User: The target is a plasmid stabilization protein from Oscillatoriales. Its site is mostly strands and loops, and the binder is a nanobody.

Target: MSRYTITPAAKKDIKEIKDFIVSNNQEAARIFIAELTQKFQTLTAFPEMGRLWDELVPPLRSFPIGRYLIFYRPVNNGIQIMRVFSGYRDLDAIFSERNDT

Starting nanobody: QVQLVESGGGLVQTGGSLRLSCAASGRTSSFLLMGWFRQAPGKEREFVSSIFLDEGETFYANSVKGRFTISRDNAKNTVYLQMNSLKAEDTAVYYCAALDLYSAMLSGRRGFAYWGQGTQVTVSS

Here is the predicted structure of the unmutated complex.
């Protein structure tokens, strides 16, 4: 029976995102958790869906979901969720650095 | 204009140690992952180690586990590779590489977006 596990780092990522959303909208936070959990189950069933990143050992894959990016790796009995990043949380910093000449 | 500059390579005897450094400069705030690759003469470039910069999760090739340790100093935008118990097989040019959020989200790019010029490590008996 395939399963997913979540690393301590990924749990922290998820909590930080959830806490940010809750500060603005508790319903949106509930929806975020539900959508993320559903995607973890989908990736567990289809571990090769995510894009393979370089020849890292062990293989690391990523899959976007909305404004977030899930990093995970296949393991013997499923997948391990390694990190969850906000895809846009650092774009303002990138553009601010680009405005420096 | 991002630059990665490796240092700390050199000649060392079997069983010895070296510490490599990779200093990142320019627009680095979006970096998610930095790592080390190596290429021996006549061989393909191979993964050595990598680290997620904000939480510090690390990965190692099986050939270096227990001997090499990757670490980072985010205040200095620098990643280190401590190489202990060096073997002749570790002789290679070592490259620093970085993956940023922008490249990861575009999905059309494969592999790491930024690379250093490399530093030579030679292990002799």
């Amino acid at each position: 029976m395939s399963r997913y596990t979540i690393t301590p780092a990924a749990k922290k990522d998820i909590k930080e995102i959830k806490d940010f959303i809750v500060s603005n909208n508790q319903e949106a936070a509930r929806i975020f958790i539900a959508e993320l959990t559903q995607k973890f189950q989908t990736l567990t069933a289809f571990p090769e869906m995510g894009r393979l990143w370089d020849e890292l050992v062990p293989p690391l894959r990523s899959f976007p979901i909305g404004r977030y990016l899930i990093f995970y790796r296949p393991v013997n009995n499923g997948i391990q969720i390694m990190r969850v990043f906000s895809g846009y949380r650092d774009l303002d910093a990138i553009f601010s650095e680009r405005n420096d000449t | 204009q991002v630059q990665l500059v490796e240092s700390g390579g050199g000649l060392v005897q079997t069983g010895g140690s070296l510490r490599l450094s990779c200093a990142a400069s320019g627009r680095t705030s979006s970096f998610l992952l930095m790592g080390w690759f190596r290429q021996a003469p006549g061989k393909e470039r191979e993964f050595v180690s990598s680290i997620f910069l904000d939480e510090g999760e690390t990965f190692y090739a099986n050939s270096v586990k227990g001997r090499f340790t990757i670490s980072r100093d985010n205040a200095k935008n620098t990643v280190y590779l401590q190489m202990n118990s060096l073997k002749a097989e570790d002789t290679a040019v070592y490259y620093c590489a970085a993956l940023d959020l922008y490249s990861a989200m575009l999905s059309g790019r494969r592999g790491f977006a930024y690379w250093g010029q490399g530093t030579q490590v030679t292990v002799s008996s």

How does the nanobody sit on that site?

Reply: All structures and binding effects here come from computation, not measurement. Numbering runs sequentially along each chain. The binder's CDR3 lies against target W53, L56 and L69, while CDR2 reaches target P58 and R83.

User: Evaluate the effect of L101F on the binder's affinity.

Reply: Predicted affinity increases greatly, making this mutant the current lead. In CDR3, L101 has no consistent contact, whereas F101 rests against target L69, F85, S86, G87 and D90. The larger ring probably fills space that leucine leaves open.

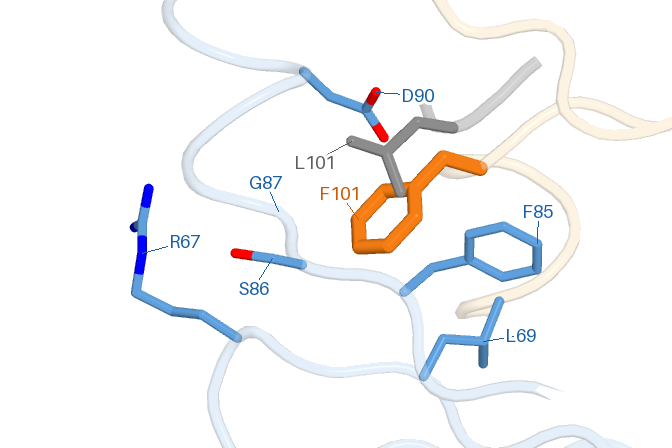
L101F near target L69, F85 and G87, with the old side chain gray, the new one orange and target residues blue. Each close-up shows one of several predicted models, with close polar atoms joined by dashes; only those that persist from model to model count as bonds in the text.

User: Does R110V/F112L weaken or strengthen binding?

Reply: It sharply weakens predicted binding, leaving no reliable pose. Both sit in CDR3, where R110 only grazes target R51 but F112 lies against target W53 and L56. Losing that ring is a plausible cause, though neither edit is isolated.

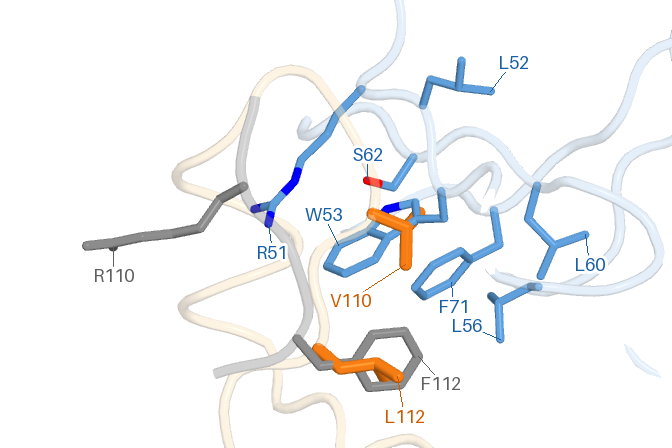
R110V/F112L overlaid on the lead's pose, near target R51, W53 and L56.

User: Does L33I/E55G/R110K give the target a stronger partner?

Reply: Yes, a stronger one in the predictions, and all three edits carry forward. Binder positions 33 (CDR1) and 110 touch the target only lightly before and after. In CDR2, E55G gives up contact with target R83, while binder D54 gains a backbone hydrogen bond to it. Glycine may let the loop settle, but the credit cannot be divided.

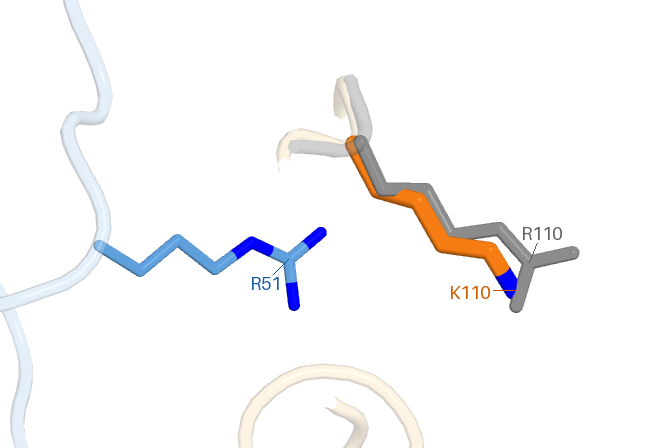
R110K beside target R51.

User: Is S30F/F52E/L106Y worth synthesizing for tighter binding?

Reply: No, it is predicted to bind far worse, with no dependable pose. In the lead, binder S30 skims target D90, L106 makes a backbone hydrogen bond to target R51, and F52 covers target R83 and F85. Replacing that CDR2 ring with a charge may cost the most.

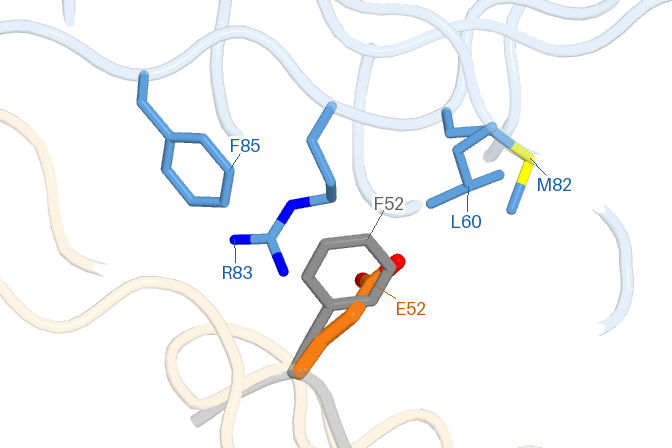
F52E overlaid on the lead's pose, near target R83 and F85.

User: Does G111S make the binder stickier?

Reply: No, it is modelled as less sticky. Binder G111 brushes target R51, W53 and E55, and serine brushes only the last two. New contacts appear elsewhere, so the contacts hardly explain the drop; CDR3 may need glycine's flexibility here.

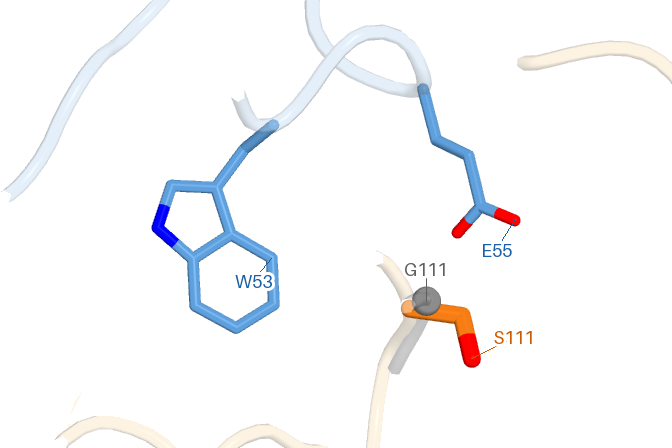
G111S beside target W53 and E55.

User: How does S50K/F59M affect affinity?

Reply: Computed affinity falls steeply, and no convincing pose emerges. In CDR2, S50 sits just by target L56, and F59 lies on target P58 and M82. A long, charged lysine may fit poorly on this greasy surface, and the ring is lost too.

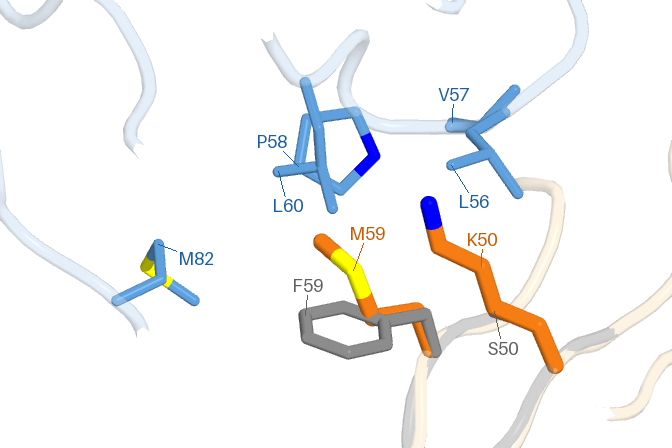
S50K/F59M overlaid on the lead's pose, near target L56, P58 and M82.

User: Is binding weaker or stronger with F101Y/Y102L/A104I?

Reply: Much weaker, by prediction. Binder Y101 hydrogen-bonds to the backbone of target R67 but leaves F85. L102 trades tyrosine's hydrogen bond with target D90 for contact with L91, and I104 reaches beyond target W53 to L69 and F71. Binder S103 and L106 lose their backbone bonds to target R51, suggesting that the edits displace CDR3.

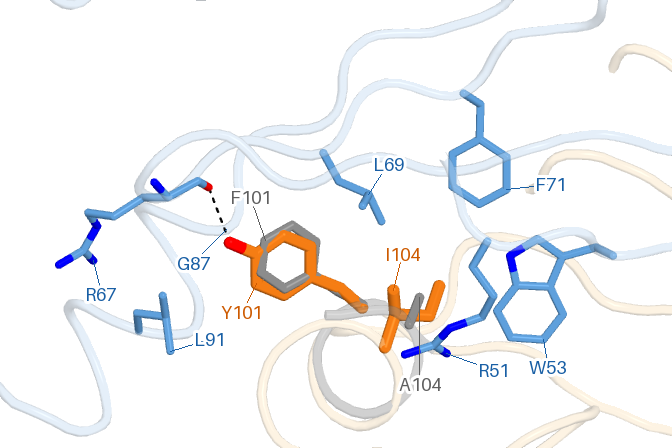
F101Y/A104I among target W53, R67, L69 and F71.

User: Would L32M/F52I/D54G be a stronger partner?

Reply: No, a weaker one is expected. Binder M32 adds target L69 to leucine's contacts with F71 and F85, and I52 stays on target R83 and F85. G54 loses aspartate's salt bridges to target R83 and R89, along with its unfavorable closeness to D13. Any of the three could be responsible.

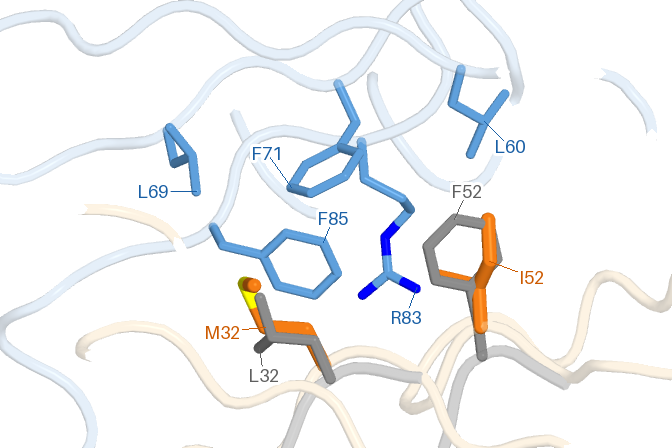
L32M/F52I near target F71, R83 and F85.

User: For tighter binding, is F101L/F112H worth making?

Reply: No, predicted binding is far worse, and the pose is uncertain. The mutant removes the binder's phenylalanines from target L69 and F85 on one side and E55 and L56 on the other. Reversing the helpful L101F probably hurts, and polar histidine may add to the damage.

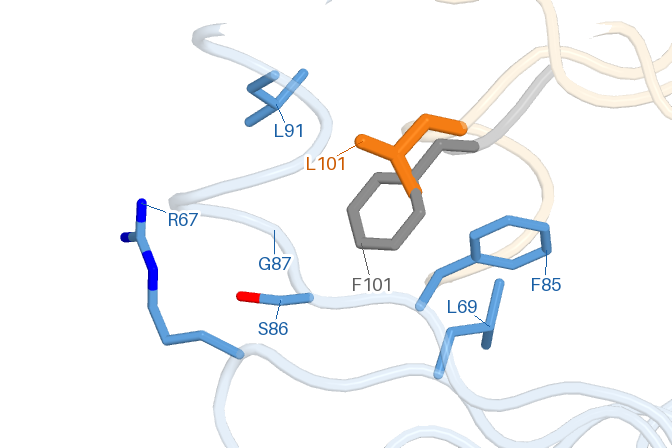
F101L near target L69, F85 and G87.

User: Is the binder stickier with L32I/L106D?

Reply: No, less sticky in the model. Binder position 32 still meets target F71 and F85, and position 106 keeps its backbone bond to target R51. Binder S103 loses its own bond to that arginine, but the contacts offer no clear explanation.

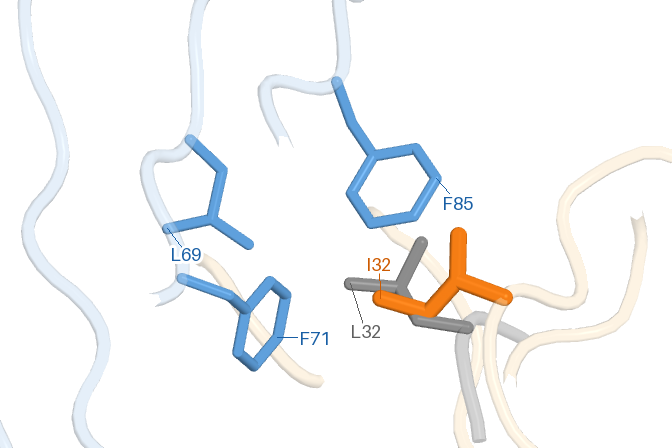
L32I near target L69, F71 and F85.

User: Evaluate I33D/G55H/F59N for affinity.

Reply: Predicted affinity decreases greatly, with no trustworthy pose. Binder G55 has no lasting contact, but I33 borders target L56, L60 and F71, and F59 covers P58 and M82. Aspartate and asparagine probably suit these nonpolar surroundings poorly.

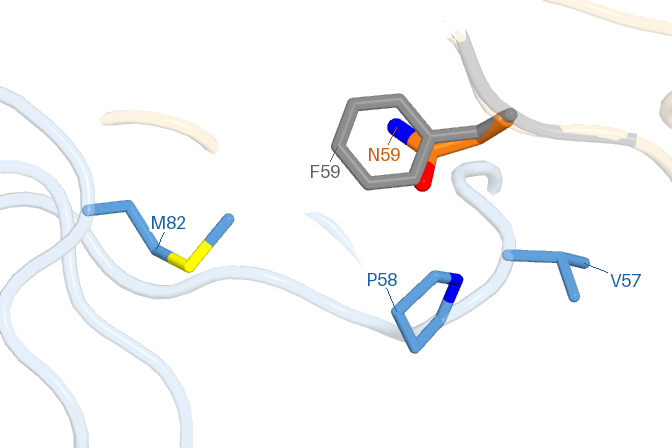
F59N overlaid on the lead's pose, near target V57, P58 and M82.

User: Does D54Q/G55Y/G111I strengthen or weaken binding?

Reply: It weakens computed binding. Binder Q54 replaces salt bridges with hydrogen bonds to target E16, R83 and R89. Y55 newly reaches target A9, K12, D13, E16 and R83, and I111 presses on target W53 and E55. However, binder L32 leaves target F71, and binder F37 leaves target E55. Replacing both glycines may shift the fit.

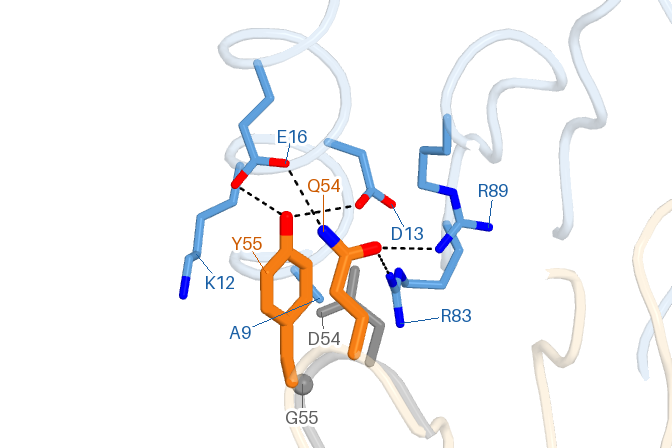
D54Q/G55Y near target D13, E16, R83 and R89.

User: Does the target get a stronger partner from S29D/K110Y/F112Q?

Reply: No, a far weaker one is predicted. Binder positions 29 and 110 lose their faint contacts with target D90 and R51. Q112 leaves target E55 and L56 and merely grazes R51. Every mutant replacing F112 fares much worse, which implicates the ring, though other edits always accompany it.

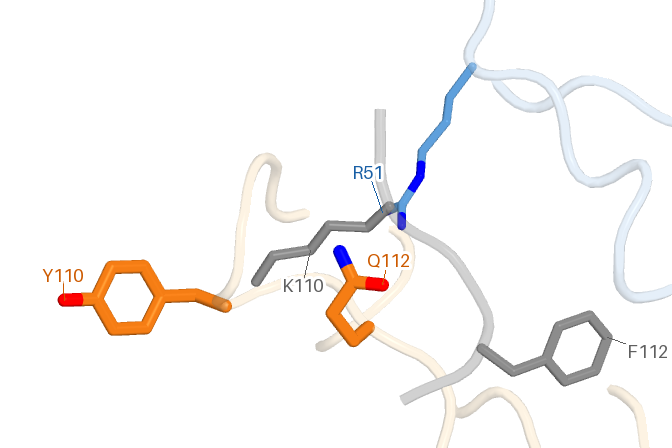
K110Y/F112Q near target R51, with the old binder overlaid on the new pose.

User: Is Y102R worth synthesizing for affinity?

Reply: No, it is expected to bind worse. Binder Y102 hydrogen-bonds to target D90, but arginine finds no stable partner despite its complementary charge. Binder L32 and A104 also lose contact with target F71 and W53, so tyrosine may help position the loops.

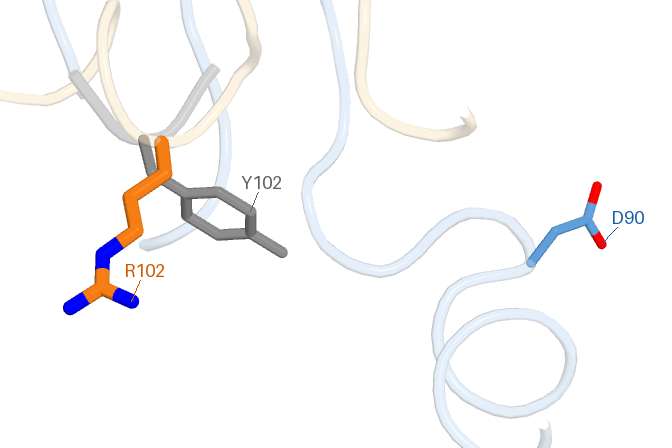
Y102R near target D90.

User: Does F59G make for a stickier binder?

Reply: No, a less sticky one by prediction. The binder's ring on target P58 and M82 gives way to a glycine that scarcely reaches V57. As a lone edit, this supports the value of nonpolar packing here.

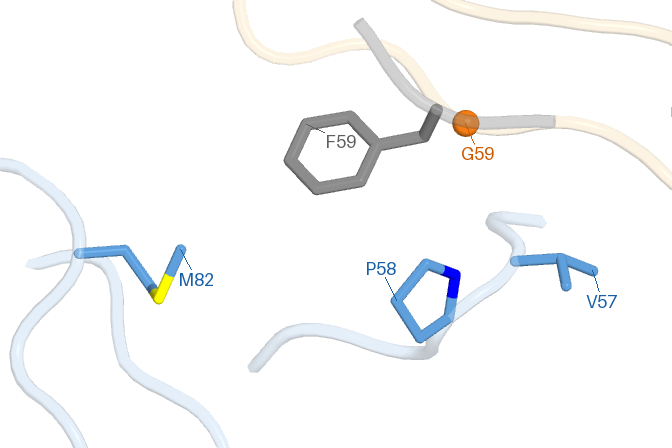
F59G near target V57, P58 and M82.

User: What does D54A/S103D do to affinity?

Reply: Predicted affinity increases, and this becomes the current lead. Binder A54 gives up the salt bridges to target R83 and R89 but keeps the backbone bond to R83, meets F95 and puts no negative charge near D13. In CDR3, D103 retains serine's backbone bond to target R51 and adds a salt bridge. Either edit, or both, could explain the gain.

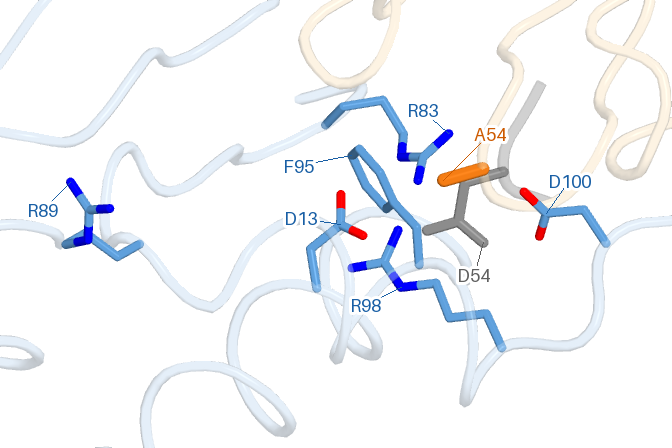
D54A near target D13, R83, R89 and F95.

User: Which design is best overall?

Reply: The current lead, carrying L33I/D54A/E55G/L101F/S103D/R110K. It is predicted to bind far better than the starting nanobody, with a confidently modelled interface.

Final nanobody: QVQLVESGGGLVQTGGSLRLSCAASGRTSSFLIMGWFRQAPGKEREFVSSIFLAGGETFYANSVKGRFTISRDNAKNTVYLQMNSLKAEDTAVYYCAALDFYDAMLSGRKGFAYWGQGTQVTVSS

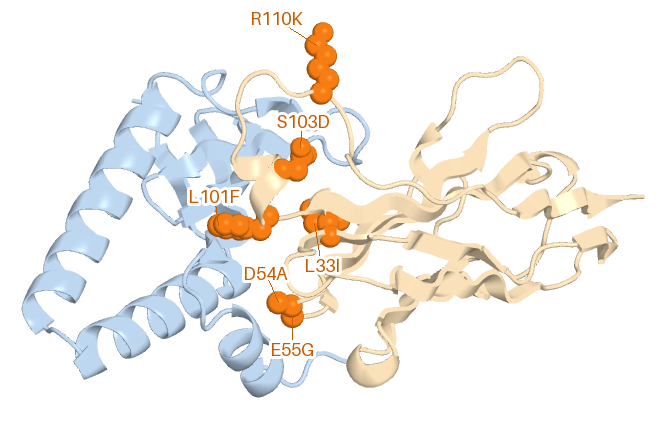
The whole final complex, with the target pale blue, the binder pale orange and side chains that differ from the start as orange spheres.

User: What does this target want from a binder?

Reply: The predictions favor aromatic and nonpolar side chains across its exposed face. Single edits support binder F101 against target L69 and F85 through G87, and binder F59 on target P58 and M82. Combined edits suggest keeping binder F112 on target W53 and L56, F52 on target R83 and F85, and L32 on target F71 and F85.

Around that core, they favor CDR3 backbone hydrogen bonds to target R51, glycine at binder 111, and tyrosine over arginine at 102. Aspartate at 103, pairing with target R51, and alanine at 54 are favored together, as is glycine at 55 with I33 and K110.

They disfavor removing the rings, placing charges against nonpolar patches, and adding bulk just to gain contacts, since mutants that touch new target residues can still have weaker predicted binding.